# Editing a nanobody against Paenibacillus thymidylate synthase

The target was thymidylate synthase from Paenibacillus, possibly just one domain of it.

Target sequence: MSVTYKLLVTDSEFLTAALAQSKVSVWYREDPDPIGHLMDYGGIVEGYTSEFIKISDDQFVRERFEFRVYIK

Starting nanobody, numbered sequentially along the chain: EVQLVESGGGLVQPGGSLRLSCTTSTSILSLLVVGWYRQAPGKQRELVASINDRGFTLYADSMKGRFTISRDNARNTVFLEMNNLTTEDTAVYYCNAVLADPGDNLLFYWGQGTQVTVSS

Backbone model:
Amino acid sequence: MSVTYKLLVTDSEFLTAALAQSKVSVWYREDPDPIGHLMDYGGIVEGYTSEFIKISDDQFVRERFEFRVYIK
Amino acid sequence: EVQLVESGGGLVQPGGSLRLSCTTSTSILSLLVVGWYRQAPGKQRELVASINDRGFTLYADSMKGRFTISRDNARNTVFLEMNNLTTEDTAVYYCNAVLADPGDNLLFYWGQGTQVTVSS
Repeated sequence: MSVTYKLLVTDSEFLTAALAQSKVSVWYREDPDPIGHLMDYGGIVEGYTSEFIKISDDQFVRERFEFRVYIK
Repeated sequence: EVQLVESGGGLVQPGGSLRLSCTTSTSILSLLVVGWYRQAPGKQRELVASINDRGFTLYADSMKGRFTISRDNARNTVFLEMNNLTTEDTAVYYCNAVLADPGDNLLFYWGQGTQVTVSS
């Protein structure tokens, strides 16, 4: 019925997504917008630091974006 | 499958205006985000503006104040109103739709594009 996703925030969550080879999309969202806007179609998490998440060959500022795994 | 048809492109003088339309083959209320992208020759495709299913909009910084994205839910159409055009706005403009599908993460659909040429 509704579309759901898991929001990745912690290093453990990014590691888990990387090991599972989950497709992680990158979104920009500010309140009060509950949906946001797609910034990158996404791919596999290939690395992370305290400042950046590497998805495929691109890096994204960790604190500026949401990282979502869409599920049924 | 969602089909997207862009229209409204053409030749316009600098300082002019155009309104692009993107008509979707399904209800735009079932799409998470609809966006306008453009690609100039020899350049990468870039986001111009997007609007989500709750009506919130996002604009690329360089388009702020000149371009307006809007939608008509009843006609399944998303518009891009472009004002004060310059030669740097010359590009093919593409409509893109994002849909969440059970079993897949996200699905993406692209139109064939509509040419905008800004020339004196």

Nothing was measured in a lab: the structures and the effect of every edit all came from computer prediction.

## L32I/N52Q/L106F

The L32I/N52Q/L106F mutant was predicted to impair binding severely. In the starting nanobody, L32 in CDR1 and L106 in CDR3 both rested against the target's Y70. N52 in CDR2 hydrogen-bonded to the target's D33 and the backbone of G36, while lying against I35 and H37. Glutamine's extra carbon could have pushed the amide past those partners, but the mutant could not be placed reliably, and the blame could not be divided. The starting design stayed.

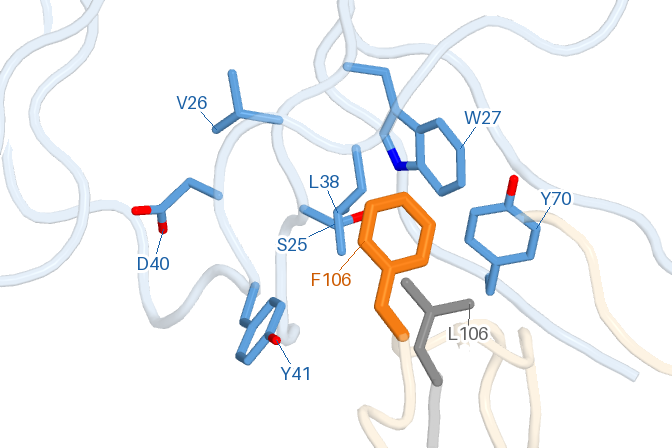
L106F laid onto the earlier pose near the target's W27, Y41 and Y70, with the old side chain in gray, the new one in orange and target residues in blue. Only one of the repeated predictions is pictured each time, with dashes for its possible hydrogen bonds; the description keeps to bonds found in a majority of the models.

## A100Y

On its own, A100Y was predicted to improve binding. The CDR3 alanine had touched the target's V3 and Y70. Tyrosine kept both and added a hydrogen bond to the backbone of I71, although the nanobody's L32 slipped off Y70. A broad ring probably covered this patch better than a methyl group could. This became the best design so far.

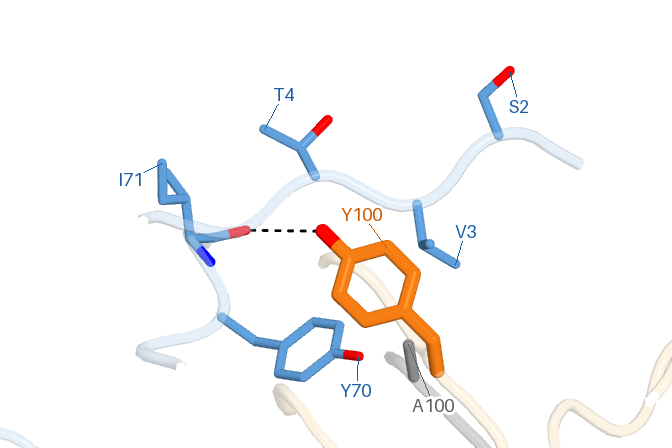
A100Y beside the target's V3, Y70 and I71.

## S50P/I51A/Y100R

Predicted binding fell sharply with S50P/I51A/Y100R, and no dependable complex emerged. In CDR2, S50 had hydrogen-bonded to the target's H37, which I51 only grazed. Proline lacks serine's hydroxyl and can distort a strand, while arginine replaced the ring that had lain against the target's V3 and Y70. Any of the edits could have contributed, and none was kept.

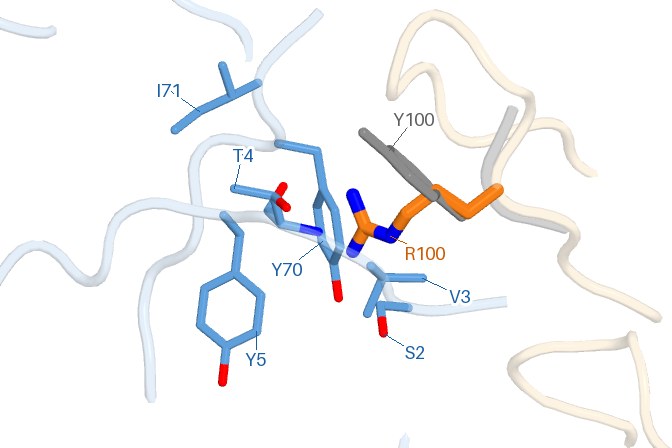
Y100R laid onto the earlier pose near the target's V3, Y70 and I71.

## F56H/L58D/N105V

Combining F56H/L58D/N105V was predicted to weaken binding greatly. The nanobody's F56 had covered the target's P32, D33 and P34 loop, L58 had nestled among Y28, H37 and M39, and N105 had touched Y70. Both CDR2 edits made nonpolar contacts more polar, and burying aspartate's charge beside a methionine would be costly. That was only a plausible reading, since the mutant had no trustworthy placement. It was dropped.

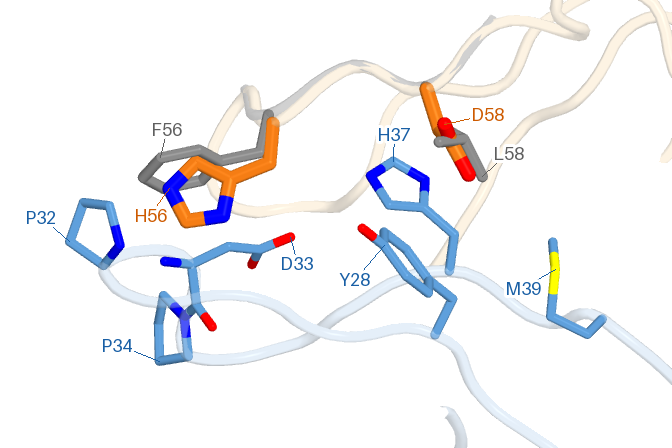
F56H and L58D laid onto the earlier pose near the target's Y28, P32, P34, H37 and M39.

## F108R

Modelled binding improved with F108R in CDR3. Phenylalanine had touched the target's L38 and Y41, whereas arginine kept only Y41. The surroundings shifted too: the nanobody's L106 gained a backbone hydrogen bond to Y41, while N96 and W110 lost their hydrogen bonds to it. The nanobody's Y100 also traded the target's V3 for T4.

Arginine's flexible chain can lie along an aromatic ring, and it may have let the loop settle more comfortably. F108R joined A100Y in the best design so far.

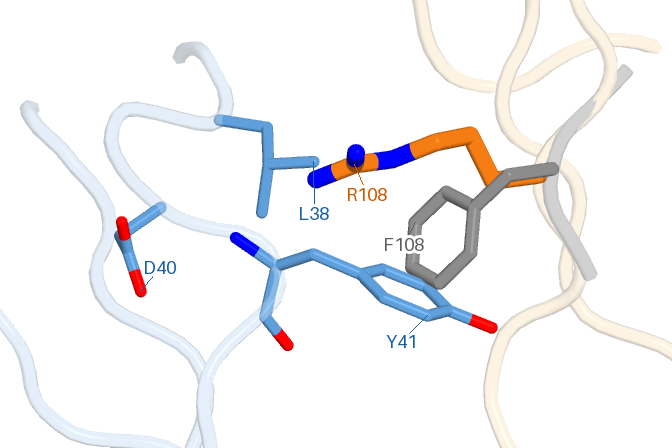
F108R beside the target's L38, D40 and Y41.

## Y100R

Tested alone, Y100R was predicted to impair binding substantially. Tyrosine had lain against the target's T4, Y70 and I71. Arginine stayed on Y70 and hydrogen-bonded to T4, but lost I71. The new polar contact apparently could not replace a flat ring on this largely nonpolar patch, so Y100 was retained.

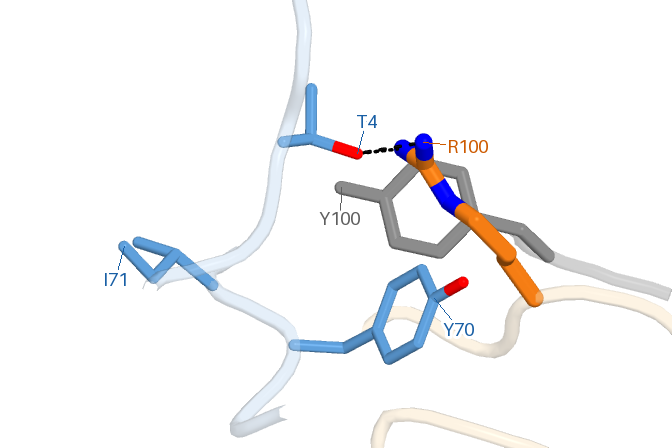
Y100R beside the target's T4, Y70 and I71.

## V33S

A large loss of predicted binding followed V33S. This CDR1 valine had pressed against the target's W27, while serine made no lasting contact with the target. The nanobody's V98 picked up the target's L38, without rescuing the result. Tryptophan's broad face probably needed a nonpolar partner, and a small hydroxyl-bearing side chain was a poor substitute. Valine stayed.

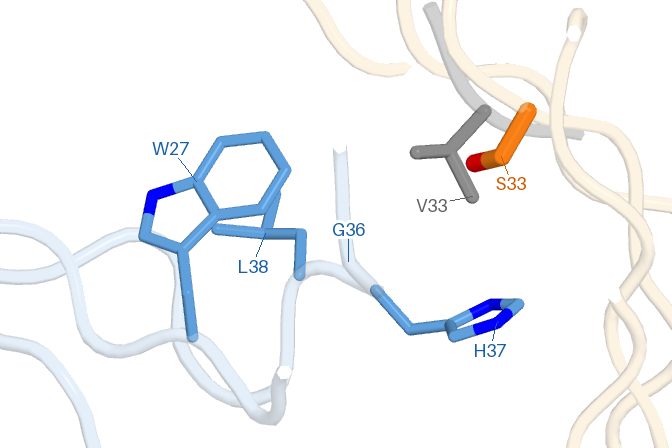
V33S beside the target's W27, H37 and L38.

## N52E/L58H/R108I

The N52E/L58H/R108I mutant was expected to bind far more weakly, and its position on the target was uncertain. Glutamate put a negative charge where N52 had hydrogen-bonded to the target's acidic D33, and it could not donate hydrogen bonds as the amide had. Histidine made the contact with the target's Y28, H37 and M39 more polar, and isoleucine replaced the arginine lying on Y41. Charge repulsion was a reasonable but untested explanation. The edits were discarded.

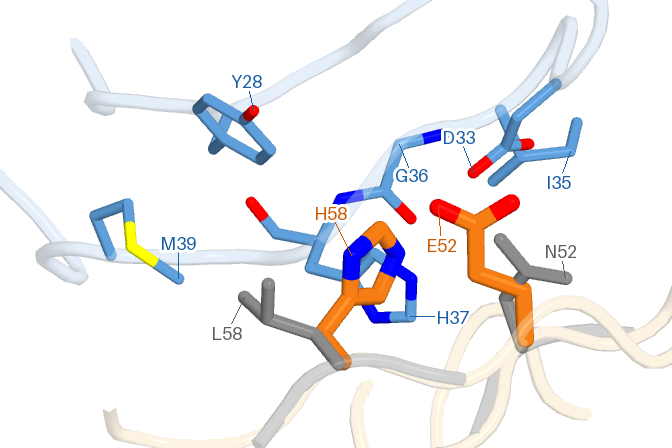
N52E and L58H laid onto the earlier pose near the target's Y28, D33, G36, H37 and M39.

## I51T/T57V/L106Q

Together, I51T/T57V/L106Q were predicted to damage binding badly, leaving no credible arrangement of the complex. The nanobody's I51 and T57 had only brushed the target's H37. L106, by contrast, sat among the target's W27, Y41 and Y70, with its backbone hydrogen-bonded to Y41. A polar glutamine may have suited those aromatic neighbours poorly, though the CDR2 edits could also have disturbed their own loop. The best design so far was unchanged.

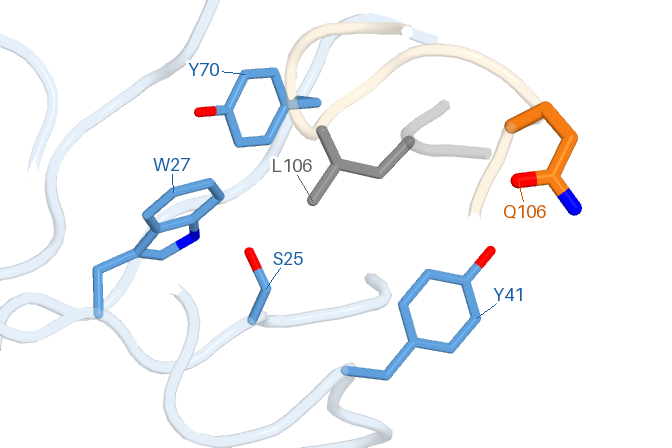
L106Q laid onto the earlier pose near the target's W27, Y41 and Y70.

## L32Y/Y100H/L106W

With L32Y/Y100H/L106W, computed binding was much poorer. The nanobody's L32 had been at the fringe of the target's W27, I35 and Y70, and L106 already occupied the space between W27, Y41 and Y70. Larger rings at both positions might have crowded this region, while histidine offered T4, Y70 and I71 a smaller, more polar ring. There was no reliable structure to check these ideas against, and the mutant was set aside.

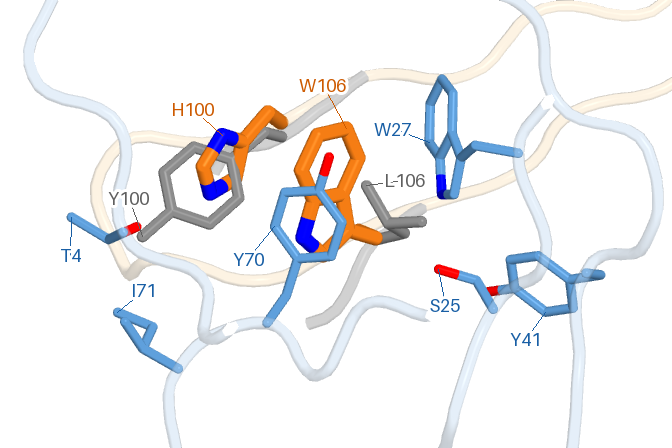
L106W and Y100H laid onto the earlier pose near the target's T4, W27, Y41, Y70 and I71.

## F56V/T57S/L106F

Predicted binding also dropped steeply for F56V/T57S/L106F, whose placement remained unresolved. Valine offered less surface than F56 had spread over the target's P32, D33 and P34, and T57S trimmed a residue that scarcely reached H37. Phenylalanine added bulk where L106 met the target's W27, Y41 and Y70. Every mutant that replaced L106 had fared badly, but always with other edits, so leucine's importance remained an inference. Nothing was carried forward.

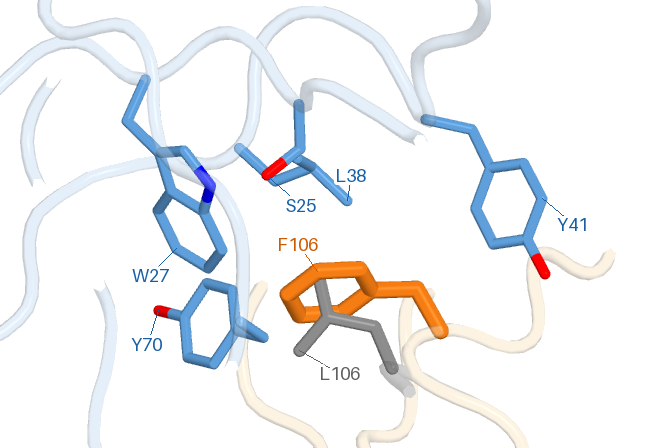
L106F beside the target's W27, Y41 and Y70.

## R108Y

Swapping in a ring with R108Y was predicted to impair binding. Tyrosine kept the contact with the target's Y41 and reached L38, as the original phenylalanine had, but the nanobody's L106 lost its backbone hydrogen bond to Y41. Both aromatic versions thus touched L38 and lacked that bond, suggesting that the way CDR3 sat against Y41 mattered more than reaching L38. Arginine remained.

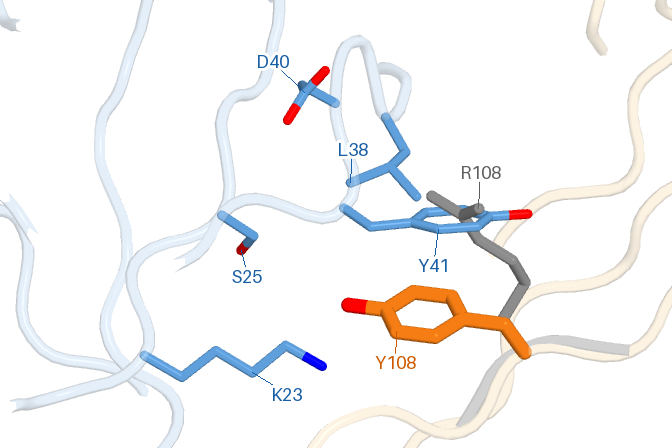
R108Y beside the target's L38, D40 and Y41.

## Y100F

Y100F left predicted binding essentially unchanged. Phenylalanine held on to the target's Y70 and I71, and touched V3 and K72 in place of T4. Elsewhere, the nanobody's L32 met the target's W27, S50 settled against H37, and N105 hydrogen-bonded to the backbone of Y70. Since the hydroxyl was dispensable, the ring probably supplied most of tyrosine's benefit. With no gain from the swap, Y100 stayed.

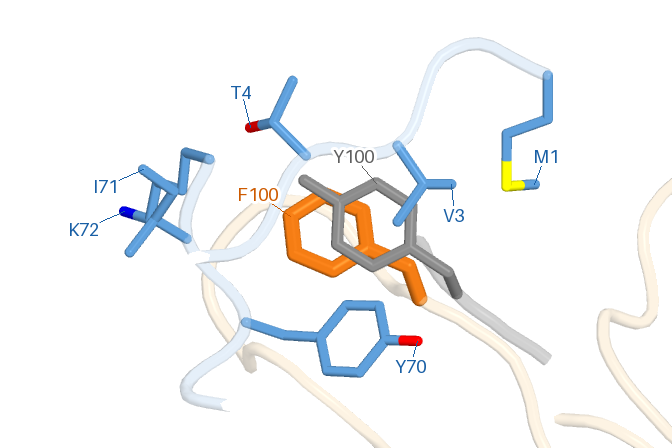
Y100F beside the target's V3, Y70, I71 and K72.

## D53M

The single edit D53M was predicted to impair binding heavily, and the nanobody no longer had a well-defined position. This CDR2 aspartate had made only glancing contact with the target's I35, so the contacts did not explain the size of the loss. One possibility was that a long side chain disturbed the turn between the nanobody's N52 and R54, both of which touched the target. The edit was rejected.

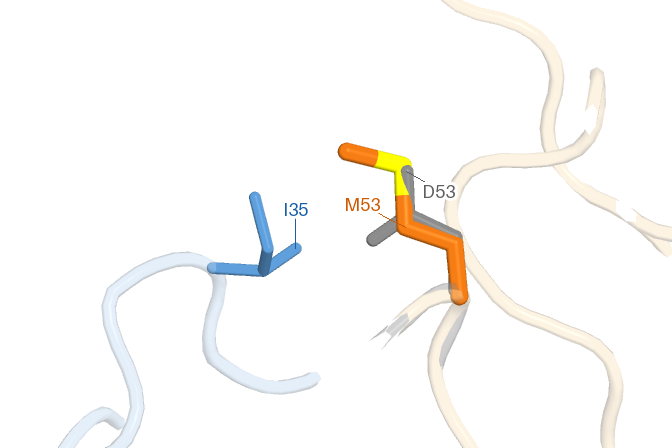
D53M laid onto the earlier pose near the target's I35.

## D53R

D53R likewise brought a major decline in predicted binding, with no convincing complex. Again, the faint contact with the target's I35 offered little explanation. Neutral methionine and positive arginine had fared similarly, which pointed to their length, or the loss of aspartate's role in shaping the turn, more than to a particular new charge. Arginine was not adopted.

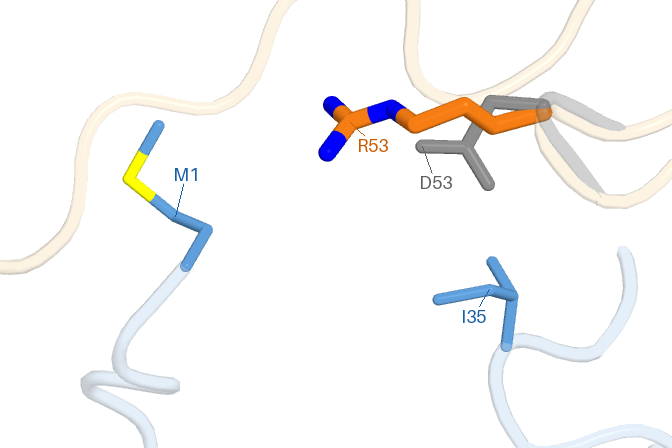
D53R laid onto the earlier pose near the target's M1 and I35.

## D53S/L58F/N105G

The D53S/L58F/N105G mutant was predicted to improve binding greatly. Serine, like aspartate, just skimmed the target's I35. Phenylalanine kept leucine's partners, the target's Y28, H37 and M39, while glycine gave up N105's contact with Y70 and only approached K72. The nanobody's F56 also formed a backbone hydrogen bond to H37, as it had in the starting design.

The larger ring may have filled its site better, and glycine may have eased the bend of CDR3. Serine showed that position 53 could do without aspartate, consistent with length being the earlier problem. No edit could be credited alone, and all three entered the best design so far.

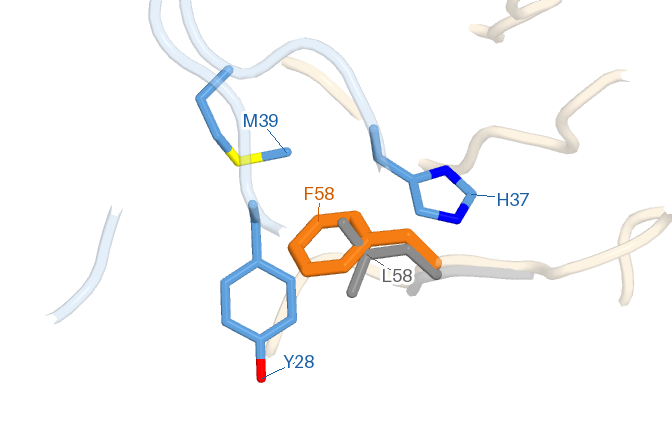
L58F beside the target's Y28, H37 and M39.

## Y100M

Introducing Y100M was predicted to reduce binding drastically, and the resulting complex was too uncertain to read. Tyrosine had rested against the target's T4, Y70 and I71 and hydrogen-bonded to the backbone of I71. Methionine is hydrophobic, but flexible and without a flat face. Alongside the phenylalanine and arginine results, this suggested that the patch favored an aromatic ring over a long chain. Tyrosine was kept.

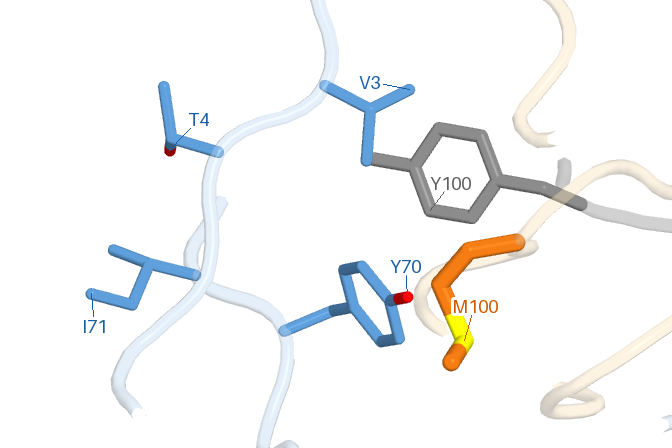
Y100M beside the target's T4, Y70 and I71.

## L32S/F58N/Y100A

Binding was computed to be far weaker for L32S/F58N/Y100A, which found no dependable placement. Each edit removed nonpolar surface: L32 had touched the target's Y70, F58 had met Y28, H37 and M39, and Y100 had covered T4, Y70 and I71. Alanine at 100 had supported a complex in the starting design, so the combined losses may have been responsible. The mutant was abandoned.

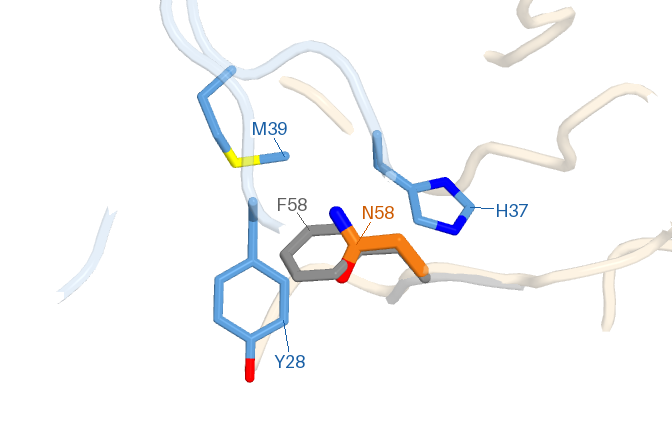
F58N laid onto the earlier pose near the target's Y28, H37 and M39.

## N52Y/F58Y/L107Y

N52Y/F58Y/L107Y was predicted to impair binding strongly, again without a settled structure. A bulky ring replaced the N52 amide that had hydrogen-bonded to the target's D33 and G36 backbone. F58Y added a hydroxyl near the target's Y28, H37 and M39, and L107Y enlarged a residue that hardly reached Y41. Losing the close fit of N52 seemed the likeliest cause, though it was not isolated. These edits were not kept.

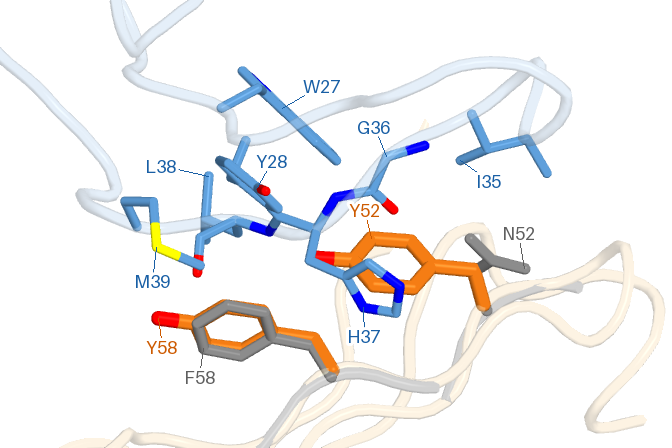
N52Y and F58Y laid onto the earlier pose near the target's Y28, I35, G36, H37 and M39.

## What the predictions favor for this target

The best design overall carried D53S/L58F/A100Y/N105G/F108R. It had a confidently modelled interface and was predicted to bind far better than the starting nanobody.

Final sequence: EVQLVESGGGLVQPGGSLRLSCTTSTSILSLLVVGWYRQAPGKQRELVASINSRGFTFYADSMKGRFTISRDNARNTVFLEMNNLTTEDTAVYYCNAVLYDPGDGLLRYWGQGTQVTVSS

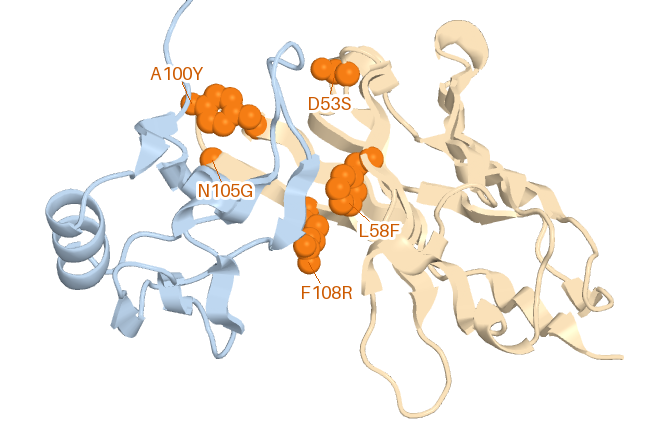
The whole final complex, with the target in pale blue, the nanobody in pale orange and the side chains that differ from the start as orange spheres.

The predictions favor nonpolar cover for the target's W27, Y41 and Y70. The clearest evidence came from single edits: valine beat serine at nanobody position 33, against W27, and tyrosine or phenylalanine suited position 100, against Y70 and I71. Arginine did better than either ring at 108, where it lay on Y41 and coincided with a backbone hydrogen bond from L106. Leucines at 32 and 106 completed this surface, and glycine at 105 belonged to the best combination, though these were only changed in groups.

In CDR2, the favored design used small polar side chains for hydrogen bonds: S50 to the target's H37, and N52 to D33 and the G36 backbone. Around them, the nanobody's R54 and F56 covered the target's loop from P32 to I35, and F58 met Y28, H37 and M39. Position 53 appeared to need a short side chain, such as serine or aspartate, despite making little contact.

The predictions argue against long side chains at 53, serine at 33, arginine or methionine at 100, and aromatic rings at 108. More tentatively, since the evidence came from combined edits, they discourage enlarging N52, replacing F56 or L106, and putting polar or charged side chains at 58.